# Editing a helical minibinder against a Eubacteriales recombinase

The binder covers a mixed surface on a recombinase from Eubacteriales, running from a histidine-bearing loop and a polar helix, past acidic loop residues, to a patch of phenylalanine and leucines. It has 71 residues and meets this surface with two helices.

Target sequence: MSESIKAWAYSRIDAPEDSHGSLKHQDQQLCEYAEKMGFEVVGHSQDLAAAYSLDRPGLKALTDAVMEGKINSLLVMDSFRISLDLKKTAAYGAFLQSFGVRTYSPDQGMLAELSTLEETMKTGNNIQQTSE

Starting binder: SKEELEIEFKTLVGVIAKLNKIREEIYDAISATGLSPEEIDEKNYEVEKAFSKLRAPVRKTMLKIALRLLQ

This is the structural model for those sequences.
Amino acid sequence: MSESIKAWAYSRIDAPEDSHGSLKHQDQQLCEYAEKMGFEVVGHSQDLAAAYSLDRPGLKALTDAVMEGKINSLLVMDSFRISLDLKKTAAYGAFLQSFGVRTYSPDQGMLAELSTLEETMKTGNNIQQTSE
Amino acid sequence: SKEELEIEFKTLVGVIAKLNKIREEIYDAISATGLSPEEIDEKNYEVEKAFSKLRAPVRKTMLKIALRLLQ
């Protein structure tokens, strides 16, 4: 099945301000990657926030686009743009996978590791629940 | 061991922080040149692309360690 790849470009830095255009530059790299790969970028969002909470306006815009069926691809510079909390990253990865959204990085290609994090997290949670 | 992996992960977090600090110093130097805002932005973008390439293998290793720590 030939399908157009409709992508969302998501950028995030940990700093409270973007003094040097780092968010714009992440977005530029994601768009250059999309052009090279033939992806159509249909939306962009960004956050200035610490990586541990998923409660961020730029990520919410992405989440809404996924749920509305507008995209089938997410572009990020790396998986740590989503969260440094691996349980939250795995949960978000499972969410994306359930809507058929694949994650890509310009320097790493498709981030296949996100598709297996849910199973790893379930195993770890079972062990943790059993021992304490 | 998980303790050894946690130490290694924290070391790599430190490497990322050092790369980003060096990048910020380069940004500051570029900002001090008196170039136009458009020229500064172009130079900053080339710097960010170079540092993105430097960070990529570190980020890949960090993810592998993180997945092992979740076992």
């Amino acid at each position: 099945m030939s399908e157009s790849i409709k992508a969302w470009a998501y950028s995030r830095i940990d700093a409270p301000e973007d003094s040097h255009g780092s968010l714009k530059h992440q977005d530029q790299q994601l768009c250059e990657y999309a052009e090279k790969m033939g992806f159509e970028v249909v939306g962009h969002s960004q956050d200035l926030a610490a990586a541990y909470s998923l409660d961020r306006p730029g990520l919410k815009a992405l989440t809404d686009a996924v749920m509305e069926g507008k995209i089938n691809s997410l572009l990020v510079m790396d998986s740590f743009r989503i969260s440094l909390d691996l349980k939250k990253t795995a949960a978000y990865g499972a969410f994306l996978q359930s809507f058929g959204v694949r994650t890509y990085s310009p320097d790493q290609g498709m981030l296949a590791e996100l598709s297996t994090l849910e199973e790893t997290m379930k195993t770890g949670n079972n062990i943790q629940q059993t021992s304490e | 061991s998980k303790e050894e992996l946690e130490i290694e992960f924290k070391t790599l977090v430190g490497v990322i922080a050092k790369l980003n600090k060096i990048r910020e110093e380069i940004y500051d130097a570029i900002s001090a040149t008196g170039l136009s805002p458009e020229e500064i932005d172009e130079k900053n973008y080339e710097v960010e692309k170079a540092f993105s390439k430097l960070r990529a293998p570190v980020r890949k290793t960090m993810l592998k360690i993180a997945l092992r720590l979740l076992q």

All structures and outcomes here come from computation, and none has been measured in an experiment. Each round edits the parent, the best design so far. Target residues are labelled as such, and all others belong to the binder.

## The histidine loop and polar helix

Round 1. R23 on helix 1 has no stable partner, while E48 on helix 2 rests against target H25. What do R23->H and E48->R do?

Result: The design ranks lower and cannot be placed reliably on the target, so the parent stays. Reversing the charge beside target H25 may be responsible, but neither edit is isolated.

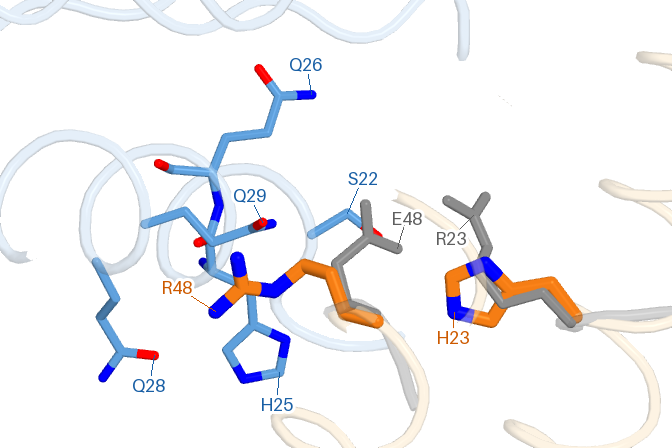
E48->R and R23->H overlaid on the parent's pose near target S22, H25 and Q29, with old side chains gray, new ones orange and target residues blue. The close-ups each come from a single predicted structure, whose polar contacts are dashed; the text counts only contacts that most of the models share.

Round 2. Y27 on helix 1 lies against target H20, and A50 on helix 2 makes no lasting contact. How do Y27->L and A50->L fare?

Result: Predicted affinity is lower, and the pair is dropped. With no dependable pose, contacts cannot show which leucine is responsible.

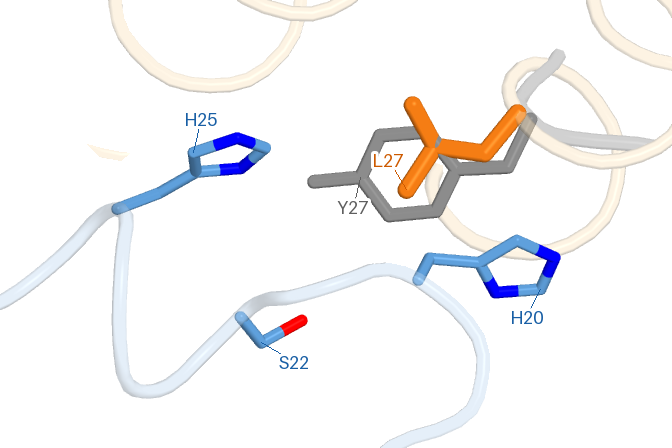
Y27->L superimposed on the parent's pose near target H20, S22 and H25.

## The acidic loops and hydrophobic patch

Round 3. R59 on helix 2 forms a salt bridge with target D78 but lies near target R81. A29 on helix 1 has no regular partner. What follows from A29->E and R59->T?

Result: This is expected to be a far stronger binder and becomes the parent. T59 still touches target D78 and hydrogen-bonds to target Q108. E29 finds no steady partner, and L67 loses target E113. Relief of repulsion from target R81 plausibly outweighs the lost salt bridge, though E29 may contribute.

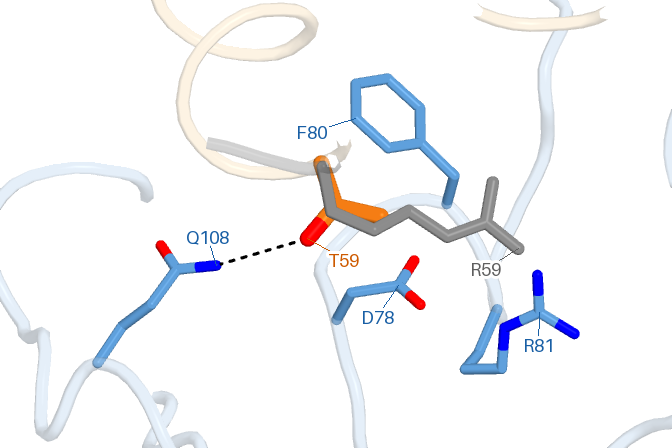
R59->T among target D78, F80, R81 and Q108.

Round 4. R23 grazes target S22. On helix 2, L63 contacts target F80 and E113, and L67 meets target L117. What happens with R23->K, L63->Q and L67->I?

Result: The design ranks higher, and all three edits carry forward. K23 hydrogen-bonds to target S22, and Q63 to target S79 and the backbone of target A112. Q63, I67 and L70 now touch target L114. Either the polar bonds or the rearranged packing could explain the gain.

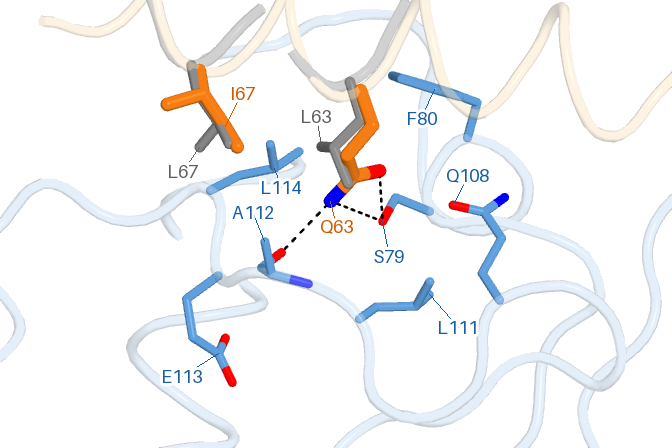
L63->Q and L67->I near target S79, F80, A112 and L114.

Round 5. S52 on helix 2 hydrogen-bonds to target Q29, and Q63 to target S79 and A112. How do S52->D and Q63->E compare?

Result: Predicted affinity falls, so the parent stands. D52 still bonds to target Q29, while E63 bonds to target S79 and touches target F80. The bond to target A112 disappears, as does that between T59 and target Q108. Glutamate lacks glutamine's hydrogen-bond donor, and either added acid may suit this acidic region poorly.

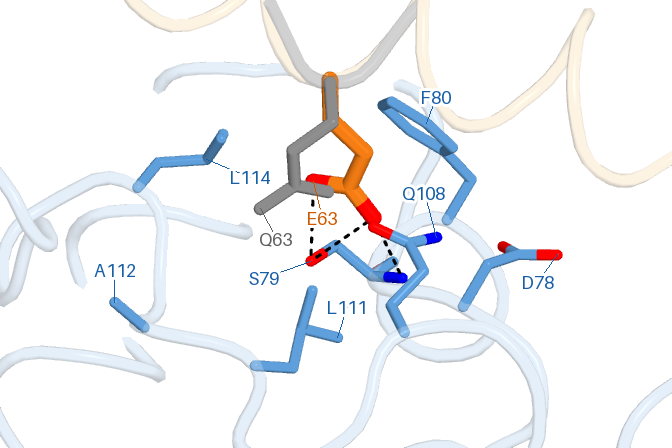
Q63->E near target D78, S79, F80 and A112.

## Across both ends of the interface

Round 6. Y27 still leans on target H20. What does Y27->L do alone?

Result: It ranks higher and is kept. L27 retains the contact with target H20, perhaps fitting more easily than the large ring. This casts suspicion on A50->L in round 2, although the parent has changed since.

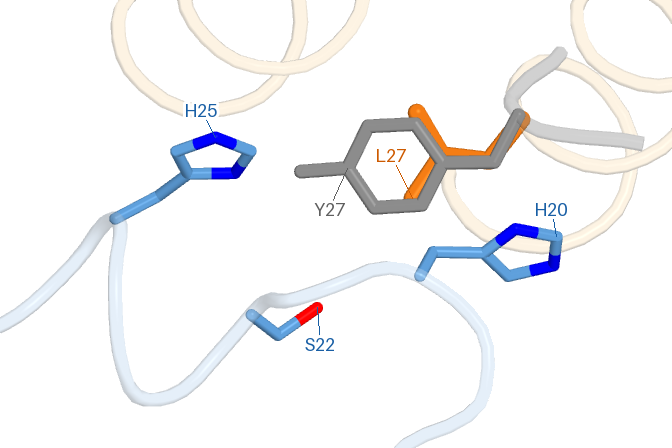
Y27->L beside target H20, S22 and H25.

Round 7. In this parent, Q63 only brushes target S79, F80, Q108 and L114. What is the effect of Q63->E by itself?

Result: The variant is expected to be a much weaker binder, has no reliable pose and is discarded. Since the side chains are similar in shape, the likely cost is placing a negative charge beside a hydrophobic patch with acidic neighbors.

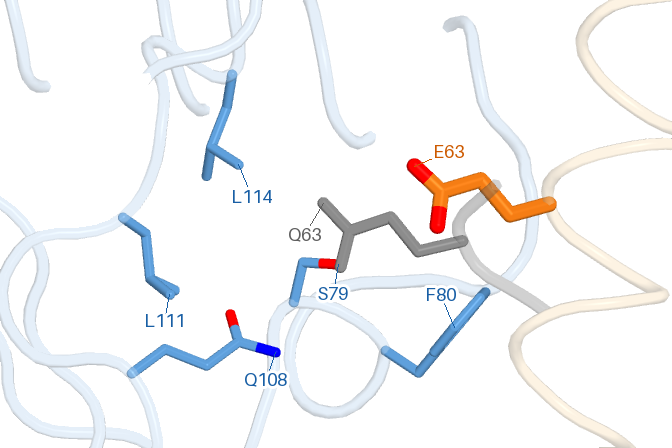
Q63->E with target S79, F80, Q108 and L114.

Round 8. F9 on helix 1 sits against target F80 and L86, K23 skims target S22, and S52 bonds to target Q29. What comes of F9->M, K23->Y and S52->T?

Result: The design ranks far lower and is set aside. The binder adopts a different pose, with M9 against target T120, Y23 bonding to target D14 and touching target L84, and T52 disengaged. Loss of an aromatic anchor may permit the shift, but any of the edits could contribute.

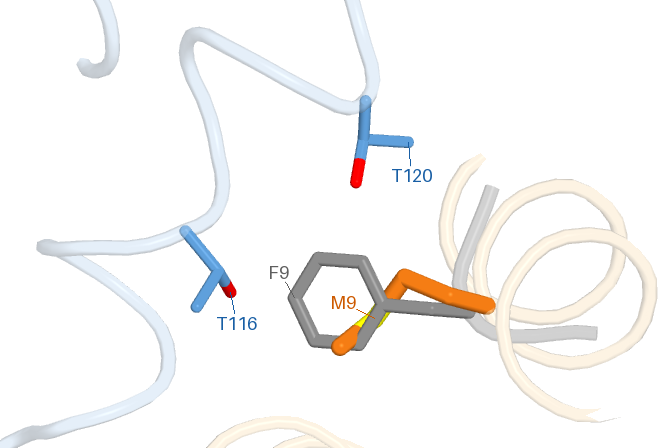
F9->M near target T116 and T120, with the parent overlaid on the new pose.

Round 9. K23 lightly contacts target S22, and E48 rests on target H25. How do K23->Q and E48->K fare?

Result: Predicted affinity is far lower, no trustworthy pose emerges, and the parent remains. Together with round 1, this suggests that position 48 dislikes positive charge, although both rounds also alter position 23.

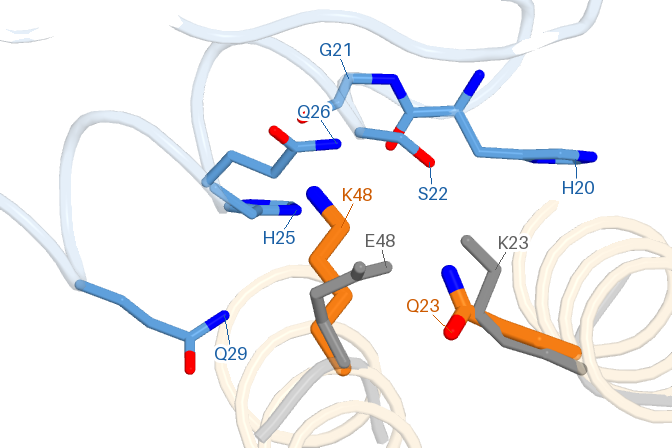
E48->K and K23->Q overlaid on the parent's pose near target S22, H25 and Q29.

## The middle of the interface

Round 10. L27 touches target H20, S52 bonds to target Q29, and K60 on helix 2 lies against target Q108. What do L27->R, S52->R and K60->R bring?

Result: The variant ranks far lower and is dropped. R27 bonds to target H20, S22 and H25. R52 keeps target Q29, touches target M77 and forms a salt bridge with target D107, while R60 only grazes target D107 and Q108. These contacts do not explain the loss, though confining long, charged side chains may be costly.

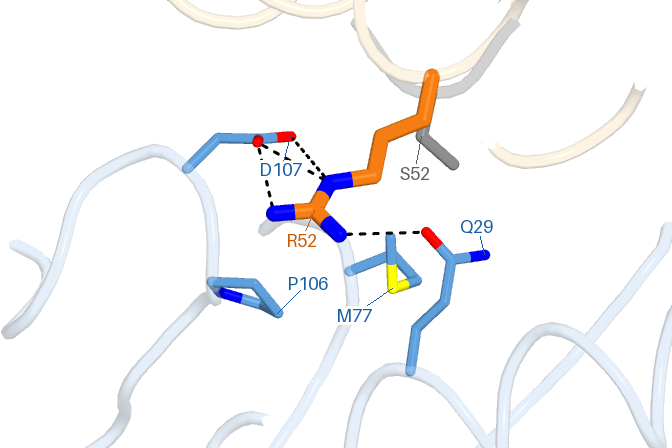
S52->R among target Q29, M77, P106 and D107.

Round 11. The hydroxyl of S52 bonds to target Q29. What does S52->I change?

Result: A weaker binder is predicted, so serine stays. I52 nestles against target Q29 and M77, but its side chain cannot hydrogen-bond. New bonds from N44 to the backbone of target H20 and from Y45 to target Q29 do not compensate. The site seems to prefer a very small polar residue.

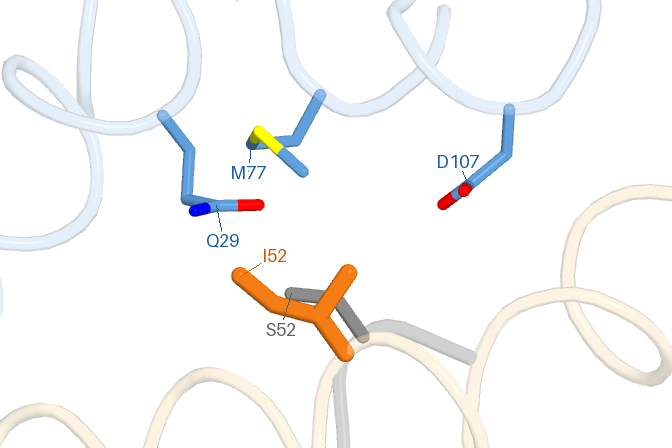
S52->I beside target Q29, M77 and D107.

## Around target H20 and the adjoining helix

Round 12. E24 on helix 1 brushes target H20 and S22, and L27 rests on target H20. What follows from E24->Y and L27->T?

Result: The pair ranks lower and is not kept, although both new residues contact target H20. Threonine branches at its beta carbon, next to the backbone, which may strain the helix, but the bulky tyrosine could also be responsible.

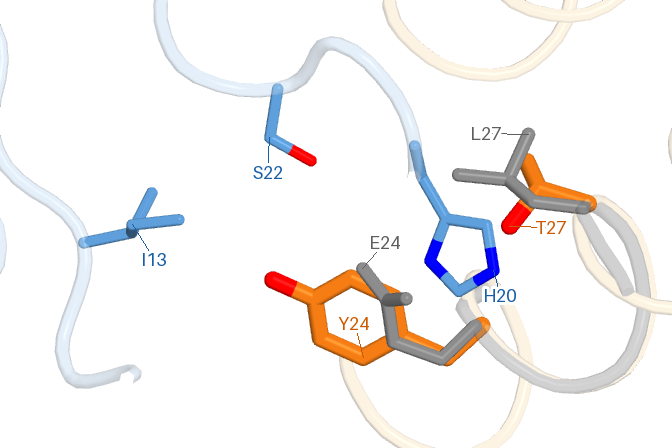
E24->Y and L27->T near target I13, H20 and S22.

Round 13. L27 offers target H20 a nonpolar surface. How does L27->Q compare?

Result: Predicted affinity is about the same, and leucine stays. Q27 keeps the contact, and E24 gains a hydrogen bond to target H20. Size and shape may matter more here than hydrophobicity.

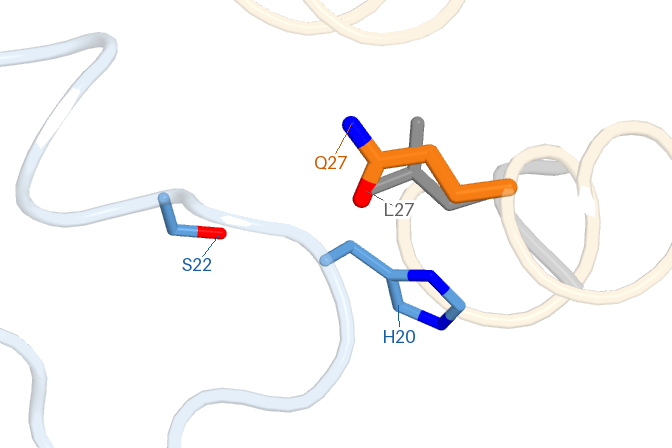
L27->Q beside target H20 and S22.

Round 14. V13 on helix 1 touches target L84, and E24 skims target H20 and S22. D41 on helix 2 forms a salt bridge with target K24 and a hydrogen bond with target H25. What do V13->M, E24->S and D41->N do?

Result: The design is expected to bind more weakly and is discarded. N41 keeps the hydrogen bond but loses the salt bridge. M13 only grazes target Y52 and L84, S24 brushes target H20, and S31 loses its bond to that histidine. The missing charge pair is one plausible cause among several.

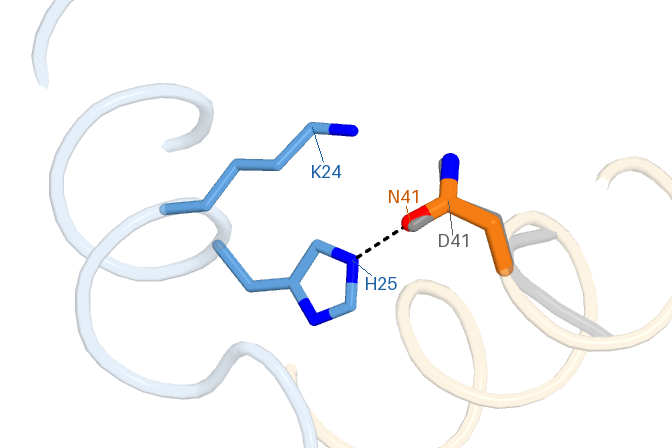
D41->N with target K24 and H25.

Round 15. Y45 on helix 2 lies across target H25, Q28, Q29 and E32, hydrogen-bonding to the last. What happens with Y45->F?

Result: The ranking hardly moves, and the parent is retained. F45 covers the same residues without the bond, while N44 gains one to the backbone of target H20. The ring appears to matter more than its hydroxyl.

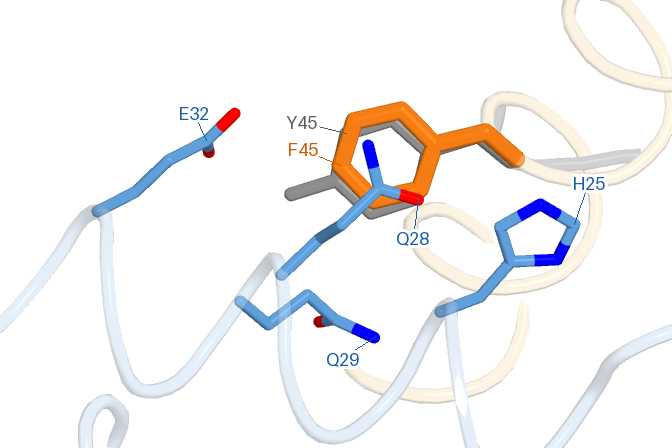
Y45->F against target H25, Q28, Q29 and E32.

Round 16. D28 and S31 on helix 1 both hydrogen-bond to target H20. How do D28->A and S31->T fare?

Result: Expected binding is essentially unchanged, and neither edit is adopted. T31 keeps its bond while A28 makes only glancing contact, suggesting that the aspartate's bond is dispensable.

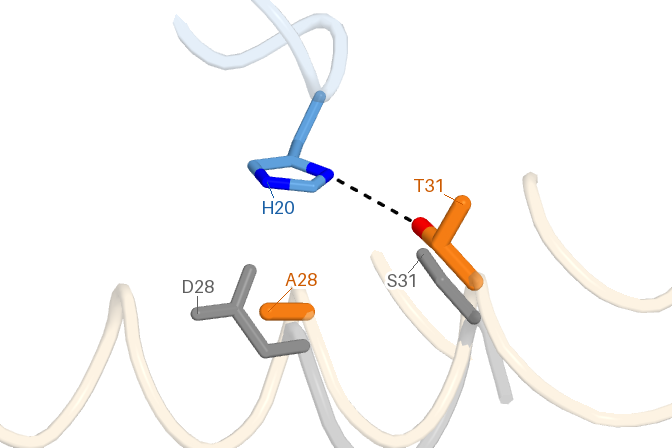
S31->T and D28->A beside target H20.

Round 17. L27 contacts target H20, while Q71 at the binder's tail has no settled partner. What comes of L27->I and Q71->N?

Result: The variant ranks lower and is dropped. I27 still touches target H20, which gains a bond from E24 and loses one from S31. N71 just reaches target T116. As in round 12, beta branching at position 27 is a suspect, but it is not tested alone.

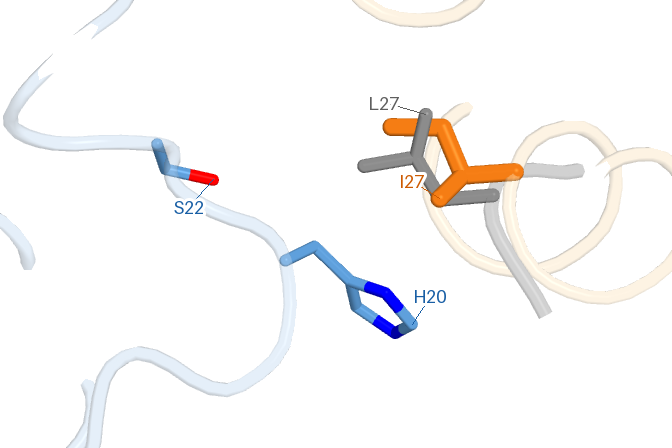
L27->I near target H20 and S22.

Round 18. S31 bonds to target H20. What does removing its hydroxyl with S31->A do?

Result: The design ranks about level with the parent, which stays. A31 scarcely reaches target H20, while N44 gains a bond to that residue's backbone. The serine's bond seems minor or easily replaced.

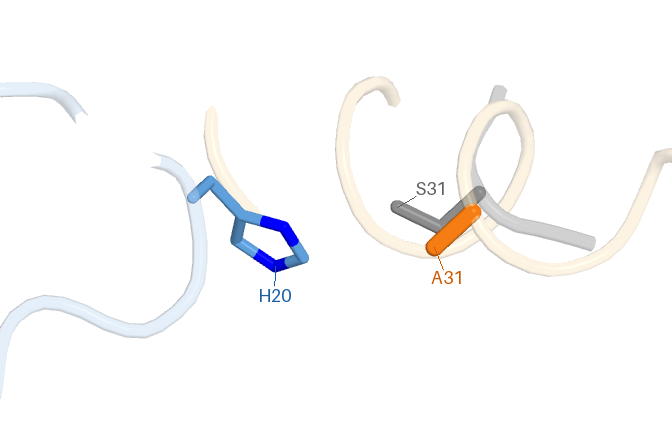
S31->A beside target H20.

Round 19. D28 bonds to target H20, Y45 spans target H25, Q28, Q29 and E32, and Q71 lacks a stable contact. What is the effect of D28->N, Y45->E and Q71->R?

Result: Predicted affinity is far lower, with no reliable pose, and the edits are rejected. Trading the ring for a negative charge beside target E32 is a likely cause, though the other edits may share in it.

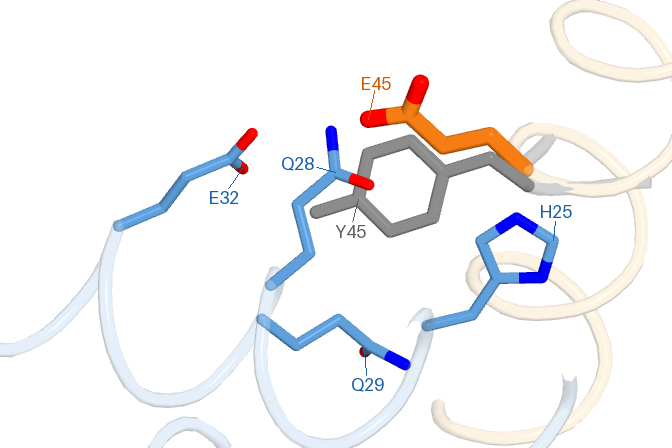
Y45->E overlaid on the parent's pose near target H25, Q28, Q29 and E32.

## The whole interface

The best design is the parent from round 6, carrying R23->K, Y27->L, A29->E, R59->T, L63->Q and L67->I. It is expected to be a far stronger binder than the start.

Final binder: SKEELEIEFKTLVGVIAKLNKIKEEILDEISATGLSPEEIDEKNYEVEKAFSKLRAPVTKTMQKIAIRLLQ

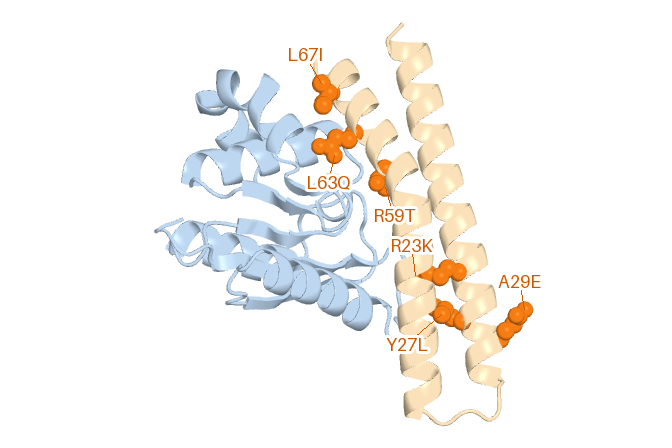
The final complex, with the target pale blue, the binder pale orange and side chains that differ from the start as orange spheres.

The predictions favor nonpolar cover for target F80, L84, L86, A90, L114 and L117, supplied by F9, V13, M62, A66, I67, L69 and L70, though none is tested alone. Nearby, they favor neutral glutamine over glutamate at 63. Threonine at 59, against target D78, belongs to the pair of edits with the largest predicted gain.

Along the target's polar helix, the favored pattern is an acid at 41 for target K24, an aromatic ring at 45, glutamate at 48 against target H25, and a small serine at 52 for target Q29. Target H20 appears best served by a medium-sized, uncharged residue at 27, such as leucine or glutamine, while the hydrogen bond from either 28 or 31 seems expendable.

The predictions argue most directly against glutamate at 63 and isoleucine at 52. Combined edits also suggest avoiding positive charge at 48, an acid at 45, beta branching at 27, loss of the ring at 9, and several added arginines at once, even when they make new contacts.